# A nanobody against a PemK-like protein

The starting design is a nanobody that sets its three binding loops (CDRs) against a largely hydrophobic patch on a PemK-like protein from Methanoregulaceae.

Starting design: QLQLVESGGGLVQAGGSMRLSCAASRNIDDYIMGWHRQAPGKQRELVAKIYEDYASYADSVKGRFTISRDNTKNTVYLQMNSLKVEDTAVYYCAALHVFTQRTYWGQGTQVTVSS

Target: MKGKIVLLPFPFTDLTKAKLRPALIIFESTKDVIVSFISSKIPDTLLDTEILLAVTNKDFQLSGLKVDSVFKLDKIATILKELIIGEIGEVGSDLKKEINIKLNKIIQF

Computed backbone of the complex, before any changes:
Amino acid sequence: MKGKIVLLPFPFTDLTKAKLRPALIIFESTKDVIVSFISSKIPDTLLDTEILLAVTNKDFQLSGLKVDSVFKLDKIATILKELIIGEIGEVGSDLKKEINIKLNKIIQF
Amino acid sequence: QLQLVESGGGLVQAGGSMRLSCAASRNIDDYIMGWHRQAPGKQRELVAKIYEDYASYADSVKGRFTISRDNTKNTVYLQMNSLKVEDTAVYYCAALHVFTQRTYWGQGTQVTVSS
Repeated sequence: MKGKIVLLPFPFTDLTKAKLRPALIIFESTKDVIVSFISSKIPDTLLDTEILLAVTNKDFQLSGLKVDSVFKLDKIATILKELIIGEIGEVGSDLKKEINIKLNKIIQF
Repeated sequence: QLQLVESGGGLVQAGGSMRLSCAASRNIDDYIMGWHRQAPGKQRELVAKIYEDYASYADSVKGRFTISRDNTKNTVYLQMNSLKVEDTAVYYCAALHVFTQRTYWGQGTQVTVSS
């Protein structure tokens, strides 16, 4: 599942109701995945930990996303696999390279 | 706390159709509802699941099975079309609470597809 983009309910951003949000799978274990979240809210200035995937990008169709989206690579969570409602797409090879650079910077001691 | 009761199972000929129902004892808005099945000698496998308007399916049933829900009746359905002998299994309704991540199971209903 690494590199797949999935939908899952994220209950900790709205105390009244969970909403389905897209997320990138960055690690898979037996019962869990580690994800980084994807947002449709485009900030005025991207953080060093963020990647914009615009609808005009040649890899946008592969992602299964519907609008310009920001990969928030510092917003990481461990989630039960069973909370994944569906797989909507995946990241392309150019995007994987950029993700690896930014994740290495976040995680490496 | 959450009770699930399946119905609609039985014997059906290959190529036939069958609809399973799962009645929940309370509101299901905050649950991922699903159907699993276990064939003799095999591990239990996910068949379909639904949350809000989003449904997903095992590859073996895509295009043949449809999961749906009616929140006003606290009920989930599995419409099974073009049934195959390989679909023979005990079918279980499952509910995963999205906040607590606790899973509740029904007792199962037997589906037998004869050739």

Numbering is sequential along each chain, without an antibody scheme. CDR1 and CDR2 meet around target Pro9 and Ile85, while CDR3 reaches from target Pro11 to helical Leu83. Every structure and outcome here reflects a prediction model's judgment, with nothing measured at the bench. Each trial alters the parent sequence, the best design so far.

## Lysine 49 to asparagine, serine 56 to alanine

Q: In CDR2, Lys49 hydrogen-bonds to the target backbone at Glu82 and Ile84, and Ser56 at Ile85. What happens when both change?

A: The predicted effect is negative, and the model cannot place the binder reliably. Lost backbone bonds may be responsible, at either position.

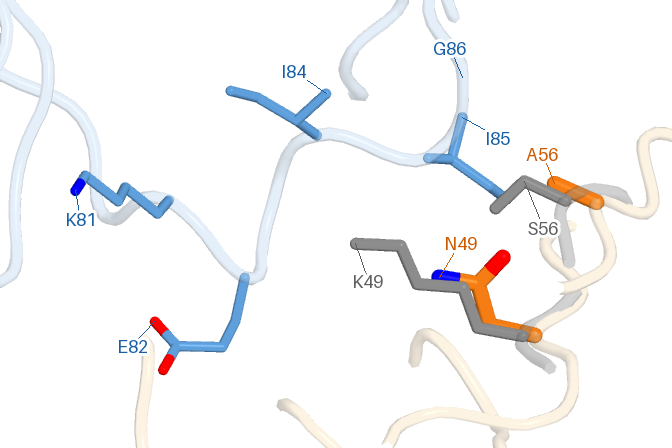
Lysine 49 to asparagine and serine 56 to alanine near target Glu82, Ile84 and Ile85, with old side chains gray, new ones orange and target residues blue. Only one of the repeated predictions is pictured each time, with dashes for its possible hydrogen bonds; the text follows the consensus of the predictions, so the two can differ.

## Lysine 49 to isoleucine

Q: Lys49 also rests against target Ile85. How does a purely hydrophobic replacement fare?

A: By the model, it is far less likely to bind, and its placement is uncertain. The missing amine, a hydrogen-bond donor, probably matters.

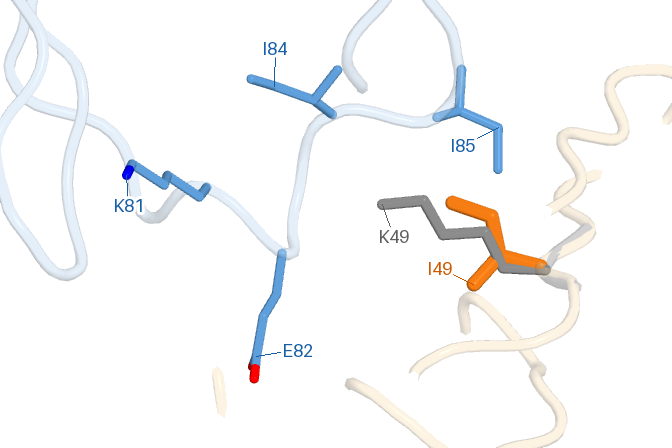
Lysine 49 to isoleucine, overlaid on the parent's pose near target Glu82, Ile84 and Ile85.

## Glutamate 52 to aspartate

Q: Glu52 in CDR2 grazes target Lys17, Ala18 and Leu20. Does shortening it matter?

A: The mutation is predicted to be neutral. Asp52 makes no lasting contact, suggesting those light touches contribute little.

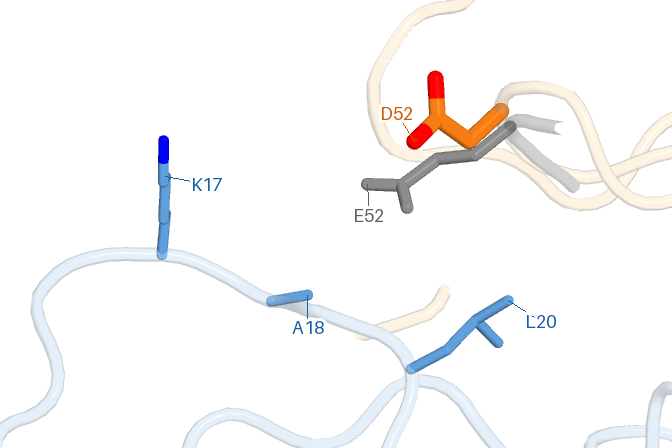
Glutamate 52 to aspartate beside target Lys17, Ala18 and Leu20.

## Tyrosine 51 to asparagine, leucine 96 to threonine

Q: Tyr51 in CDR2 covers target Pro9, Leu20 and Ile85 and bonds to Ala18's backbone. Leu96 in CDR3 meets target Glu82 and Leu83. What do smaller, polar residues do?

A: They are predicted to be strongly deleterious, leaving no dependable binding arrangement. Reduced hydrophobic packing at either site could explain this.

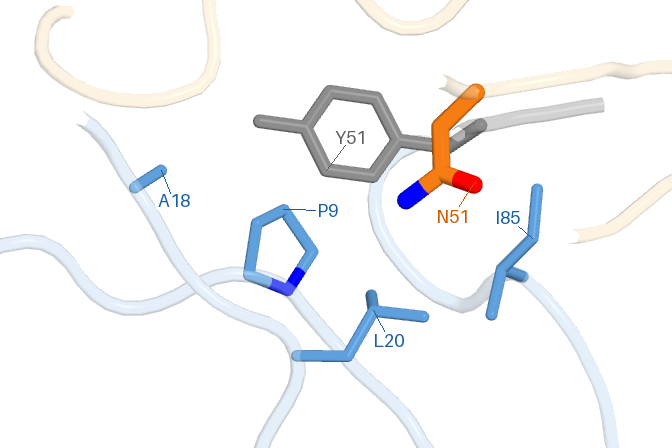
Tyrosine 51 to asparagine among target Pro9, Ala18, Leu20 and Ile85.

## Isoleucine 32 to glutamine

Q: Ile32 in CDR1 nestles against target Pro9, Leu83 and Ile85. How does an amide compare?

A: Binding becomes less likely, by the model. Gln32 keeps target Leu83 and bonds to Glu82's backbone, and binder Gln101 gains backbone bonds too. These apparently cannot repay lost packing on target Pro9 and Ile85 and binder Ser56's lost bond.

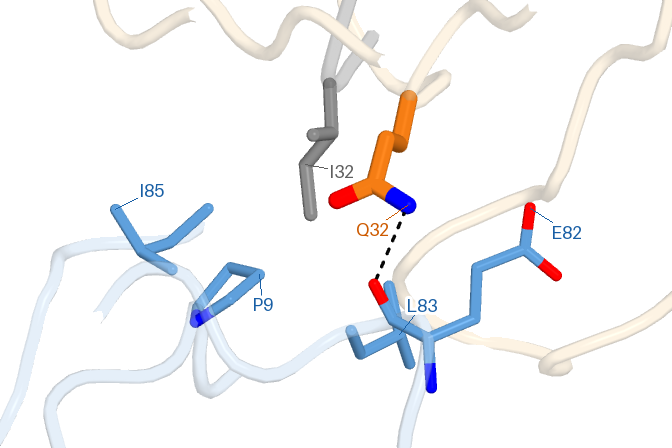
Isoleucine 32 to glutamine among target Pro9, Glu82, Leu83 and Ile85.

## Glutamine 101 to histidine

Q: Gln101 in CDR3 lies against target Leu80 and Leu83. What does a ring change?

A: The predicted effect is positive, and His101 joins the parent sequence. It touches the same leucines, perhaps fitting them better with its flat, rigid ring.

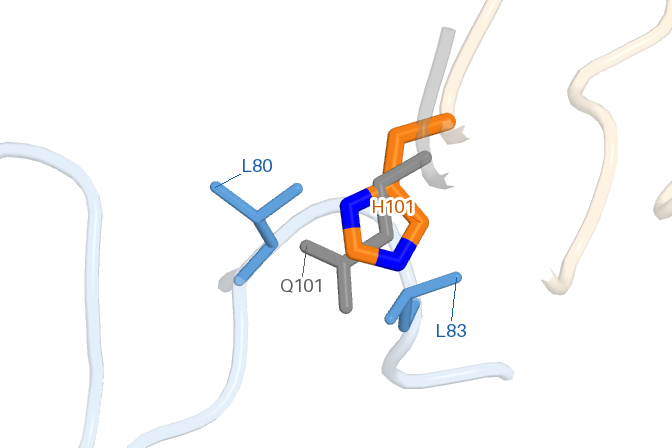
Glutamine 101 to histidine beside target Leu80 and Leu83.

## Aspartate 30 to isoleucine

Q: Asp30 in CDR1 has no stable target partner. What if it turns hydrophobic?

A: This is predicted to be beneficial and is carried forward. Ile30 only brushes target Thr16, but binder Glu52 gains a salt bridge to target Lys19, and binder Tyr51 settles against target Ala18. The benefit may be indirect.

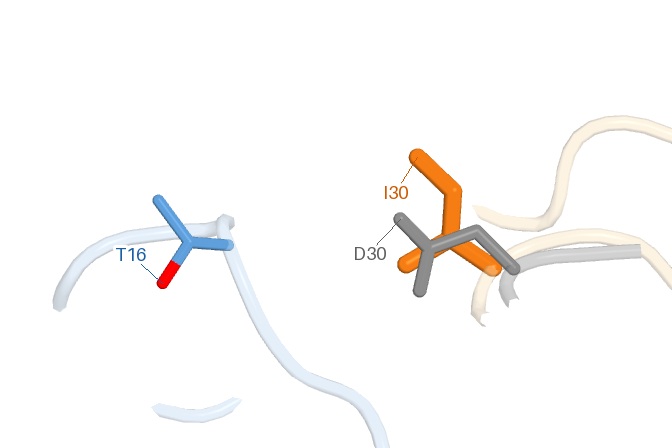
Aspartate 30 to isoleucine near target Thr16.

## Histidine 101 to glutamine

Q: His101 contacts target Leu80 and Leu83. What happens if glutamine returns?

A: The model finds binding less likely. Glutamine still reaches both leucines, but binder Glu52 loses a backbone bond to target Leu20, and binder Tyr54 loses target Ile88. Histidine may help seat the wider interface.

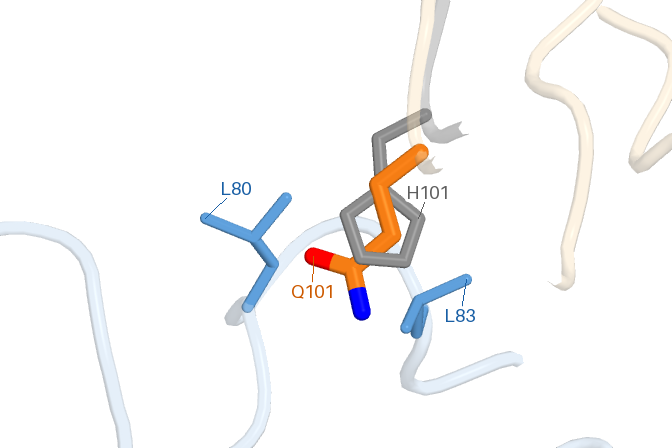
Histidine 101 to glutamine beside target Leu80 and Leu83.

## Aspartate 29 to glutamate

Q: Asp29 in CDR1 makes no consistent target contact. Does a longer acid change anything?

A: The predicted effect is negligible, probably because Glu29 also finds no partner. Binder Glu52 loses its salt bridge without evident cost.

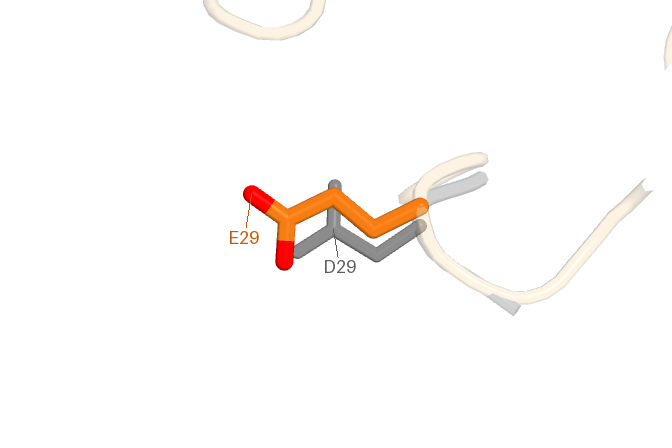
Aspartate 29 to glutamate, with no target residue close enough to draw.

## Isoleucine 32 to phenylalanine, leucine 96 to phenylalanine

Q: Binder Ile32 and Leu96 both touch target Leu83. How do two aromatic rings fare there?

A: The predicted effect is strongly negative. Both keep their partners and Phe32 adds target Ile84, but binder Glu52 loses its salt bridge and backbone bond. The combined bulk may shift CDR2.

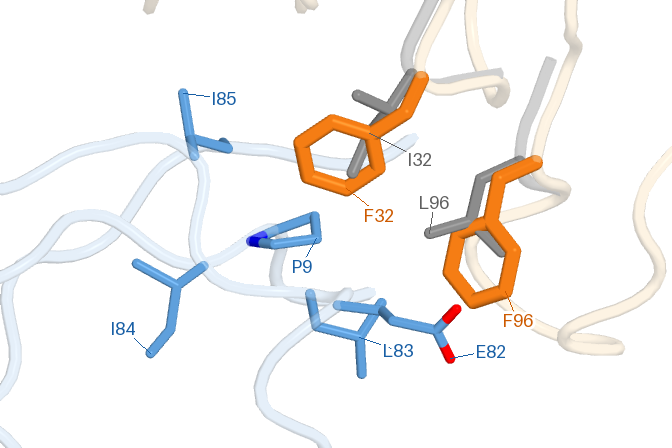
Isoleucine 32 and leucine 96 to phenylalanine around target Pro9, Glu82, Leu83 and Ile85.

## Tyrosine 51 to phenylalanine

Q: Binder Tyr51 hydrogen-bonds to target Ala18's backbone. Does its hydroxyl matter?

A: Removing it is predicted to be neutral, so the parent sequence stands. The bond disappears, but Phe51 still covers target Pro9, Ala18, Leu20 and Ile85, suggesting the ring does most of the work.

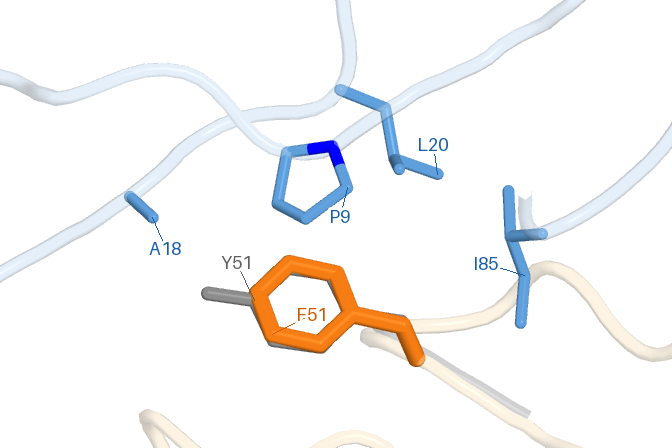
Tyrosine 51 to phenylalanine among target Pro9, Ala18, Leu20 and Ile85.

## Lysine 49 to phenylalanine

Q: Binder Lys49 now bonds to target Ile84's backbone and leans on Ile85. What does an aromatic residue do here?

A: It makes binding far less likely, by the model, with no convincing pose. Like isoleucine, it has no side-chain donor for the backbone, the probable cause.

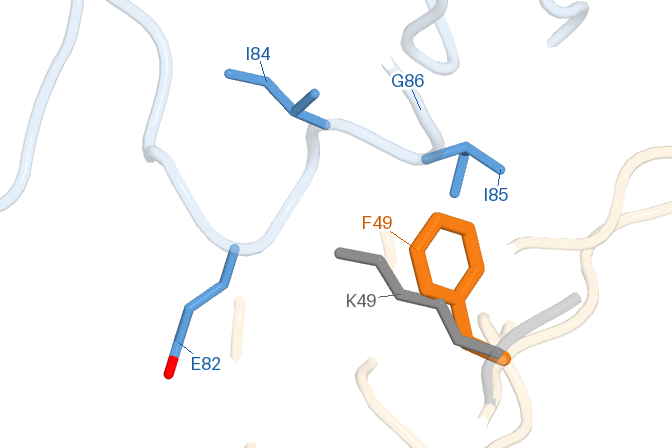
Lysine 49 to phenylalanine, overlaid on the parent's pose near target Ile84 and Ile85.

## Serine 56 to threonine

Q: Binder Ser56 bonds to target Ile85's backbone. What does an added methyl group do?

A: The prediction is essentially unchanged, and serine stays. Thr56 makes the same bond, presumably through the hydroxyl both share.

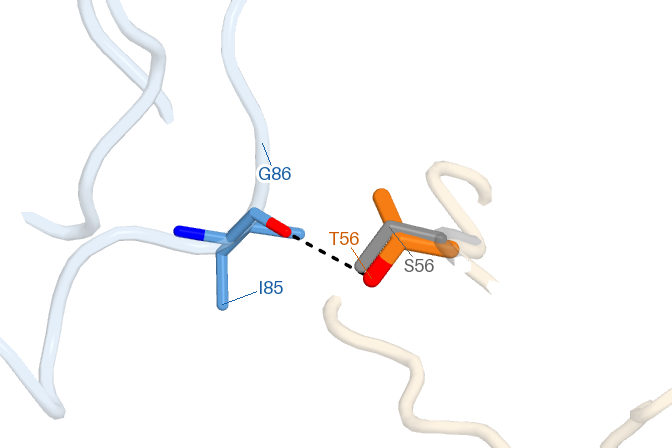
Serine 56 to threonine beside target Ile85 and Gly86.

## Leucine 96 to glutamate

Q: Binder Leu96 rests on the target helix at Glu82 and Leu83. How does a charge fare?

A: It is predicted to be strongly deleterious. Glu96 loses target Leu83 and sits close to target Glu82, so charge repulsion probably compounds the lost packing.

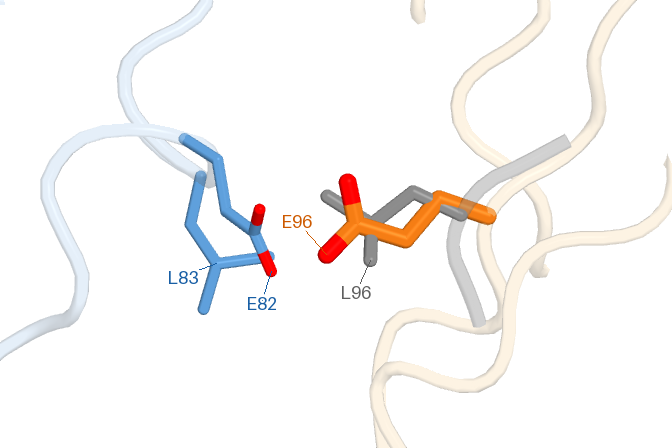
Leucine 96 to glutamate beside target Glu82 and Leu83.

## Tyrosine 54 to serine, phenylalanine 99 to serine

Q: Tyr54 in CDR2 spans target strand residues including Leu7, Leu20 and Ile85. Phe99 in CDR3 covers target Pro11 and Leu15 through Ala18. What if both shrink?

A: The predicted effect is negative. Both serines merely skim the target, which points to lost aromatic packing without separating the two contributions.

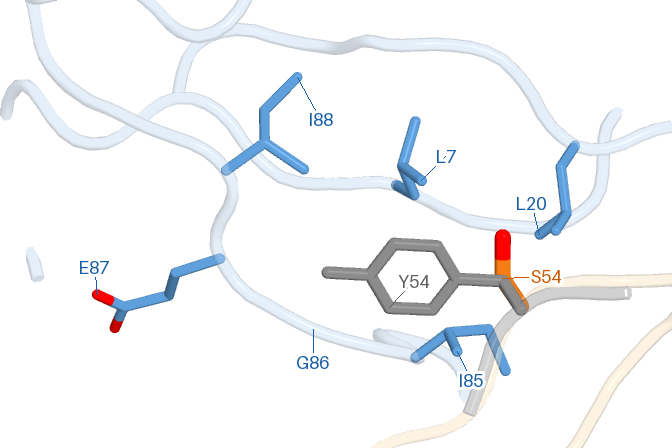
Tyrosine 54 to serine near target Leu7, Leu20, Ile85 and Ile88.

## Serine 56 to phenylalanine, histidine 101 to alanine

Q: Binder Ser56 bonds to target Ile85, while binder His101 meets target Leu80 and Leu83. What if one grows and the other shrinks?

A: By the model, this variant is less likely to bind. Phe56 hardly contacts target Ile85, and Ala101 scarcely reaches target Leu80. The lost bond, the lost packing or both could be responsible.

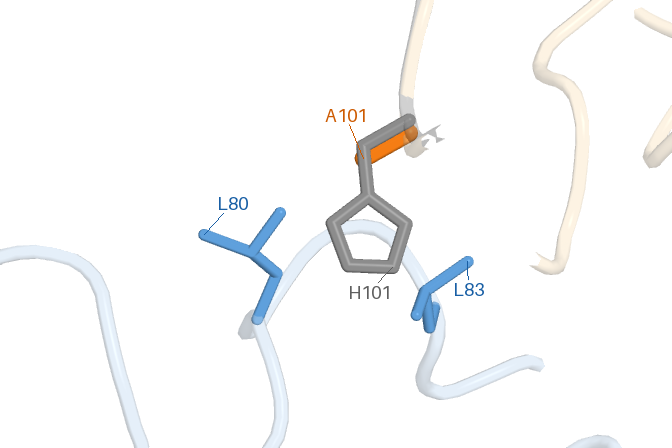
Histidine 101 to alanine beside target Leu80 and Leu83.

## Alanine 55 to glycine, leucine 96 to phenylalanine

Q: Ala55 in CDR2 has no regular target contact, while binder Leu96 touches target Glu82 and Leu83. How does this pairing fare?

A: The predicted effect is positive, and both mutations enter the parent sequence. Gly55 has no partner, and Phe96 keeps the helix contacts. Target Leu83 gains binder Val98 and loses binder His101. A broader ring or a more flexible CDR2 might help, though neither is isolated. The earlier double phenylalanine probably suffered from Phe32 or from crowding between the rings.

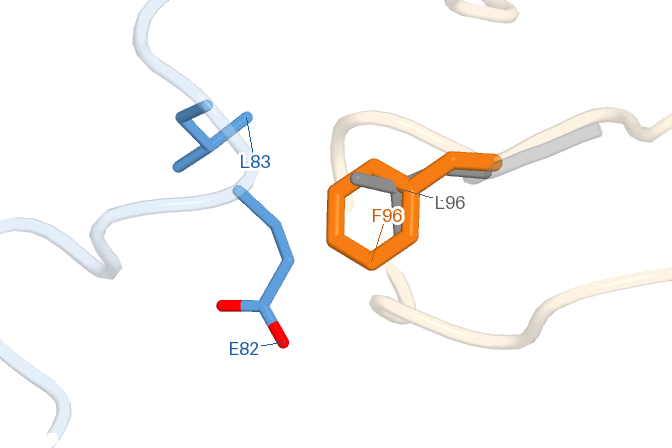
Leucine 96 to phenylalanine beside target Glu82 and Leu83.

## Phenylalanine 99 to glutamine

Q: Binder Phe99 lies across target Pro11 and loop residues Leu15, Thr16 and Lys17. What does a polar chain do?

A: The mutation is predicted to be deleterious. Gln99 only grazes target Asp14, suggesting this loop favors a broad nonpolar face.

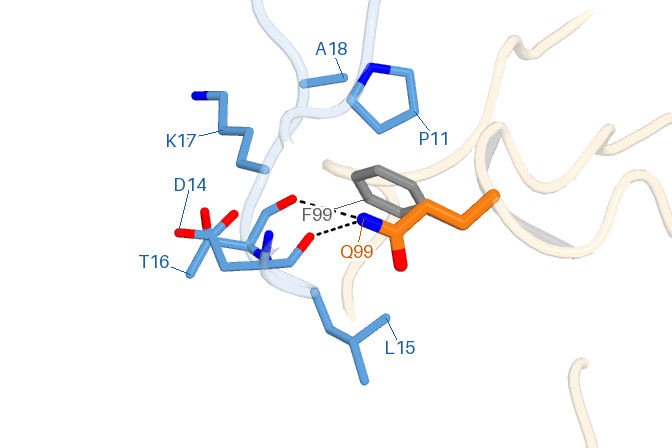
Phenylalanine 99 to glutamine near target Pro11 and Asp14 through Ala18.

## Serine 56 to isoleucine

Q: Binder Ser56 still bonds to target Ile85's backbone. How does a branched hydrocarbon compare?

A: Binding is less likely, by the model. Ile56 presses against target Ile85 but loses the bond. Since branched threonine is tolerated, the missing hydroxyl is the likely cause.

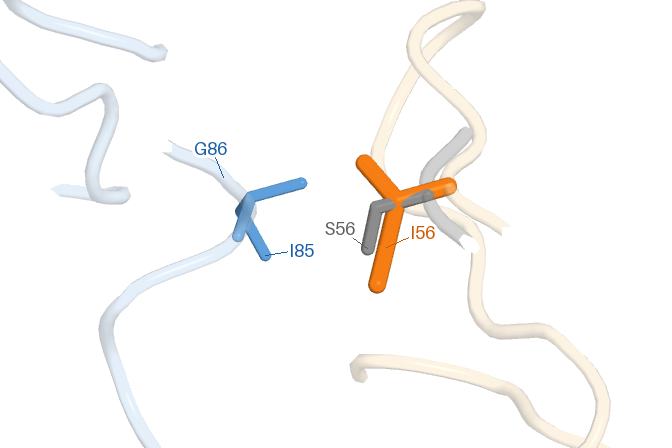
Serine 56 to isoleucine beside target Ile85 and Gly86.

## The resulting design and what the target wants

The best design combines aspartate 30 to isoleucine, alanine 55 to glycine, leucine 96 to phenylalanine and glutamine 101 to histidine. The model places it confidently and finds it far more likely to bind than the start.

Final design: QLQLVESGGGLVQAGGSMRLSCAASRNIDIYIMGWHRQAPGKQRELVAKIYEDYGSYADSVKGRFTISRDNTKNTVYLQMNSLKVEDTAVYYCAAFHVFTHRTYWGQGTQVTVSS

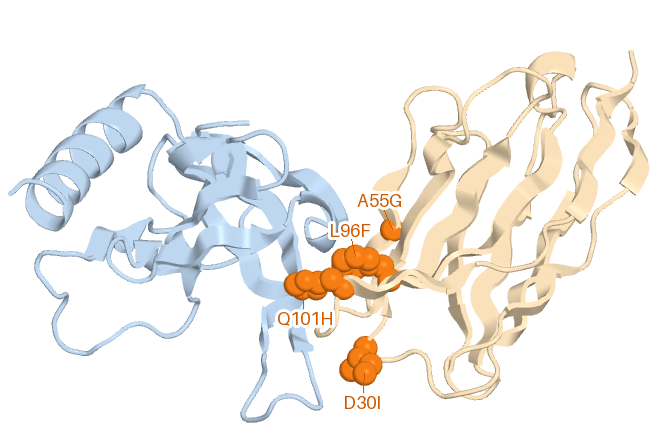
The final complex, with the target pale blue, the binder pale orange and side chains that differ from the start as orange spheres.

The predictions favor hydrophobic cover over target Pro9, Leu20, Leu83 and Ile85, supplied by binder Ile32, aromatic rings at 51 and probably 54, and a nonpolar residue at 96. Binder Phe99 suits the target's Leu15 loop, and His101 is preferred to glutamine beside target Leu80. The target backbone at Ile84 and Ile85 calls for hydrogen-bond partners: lysine at binder position 49 and a small hydroxyl side chain at 56. At the margins, the model favors Ile30, and Gly55 together with Phe96.

The predictions argue against an acid facing target Glu82, hydrophobic replacements at binder positions 49 or 56, polar replacements at 32 or 99, and phenylalanines at both 32 and 96.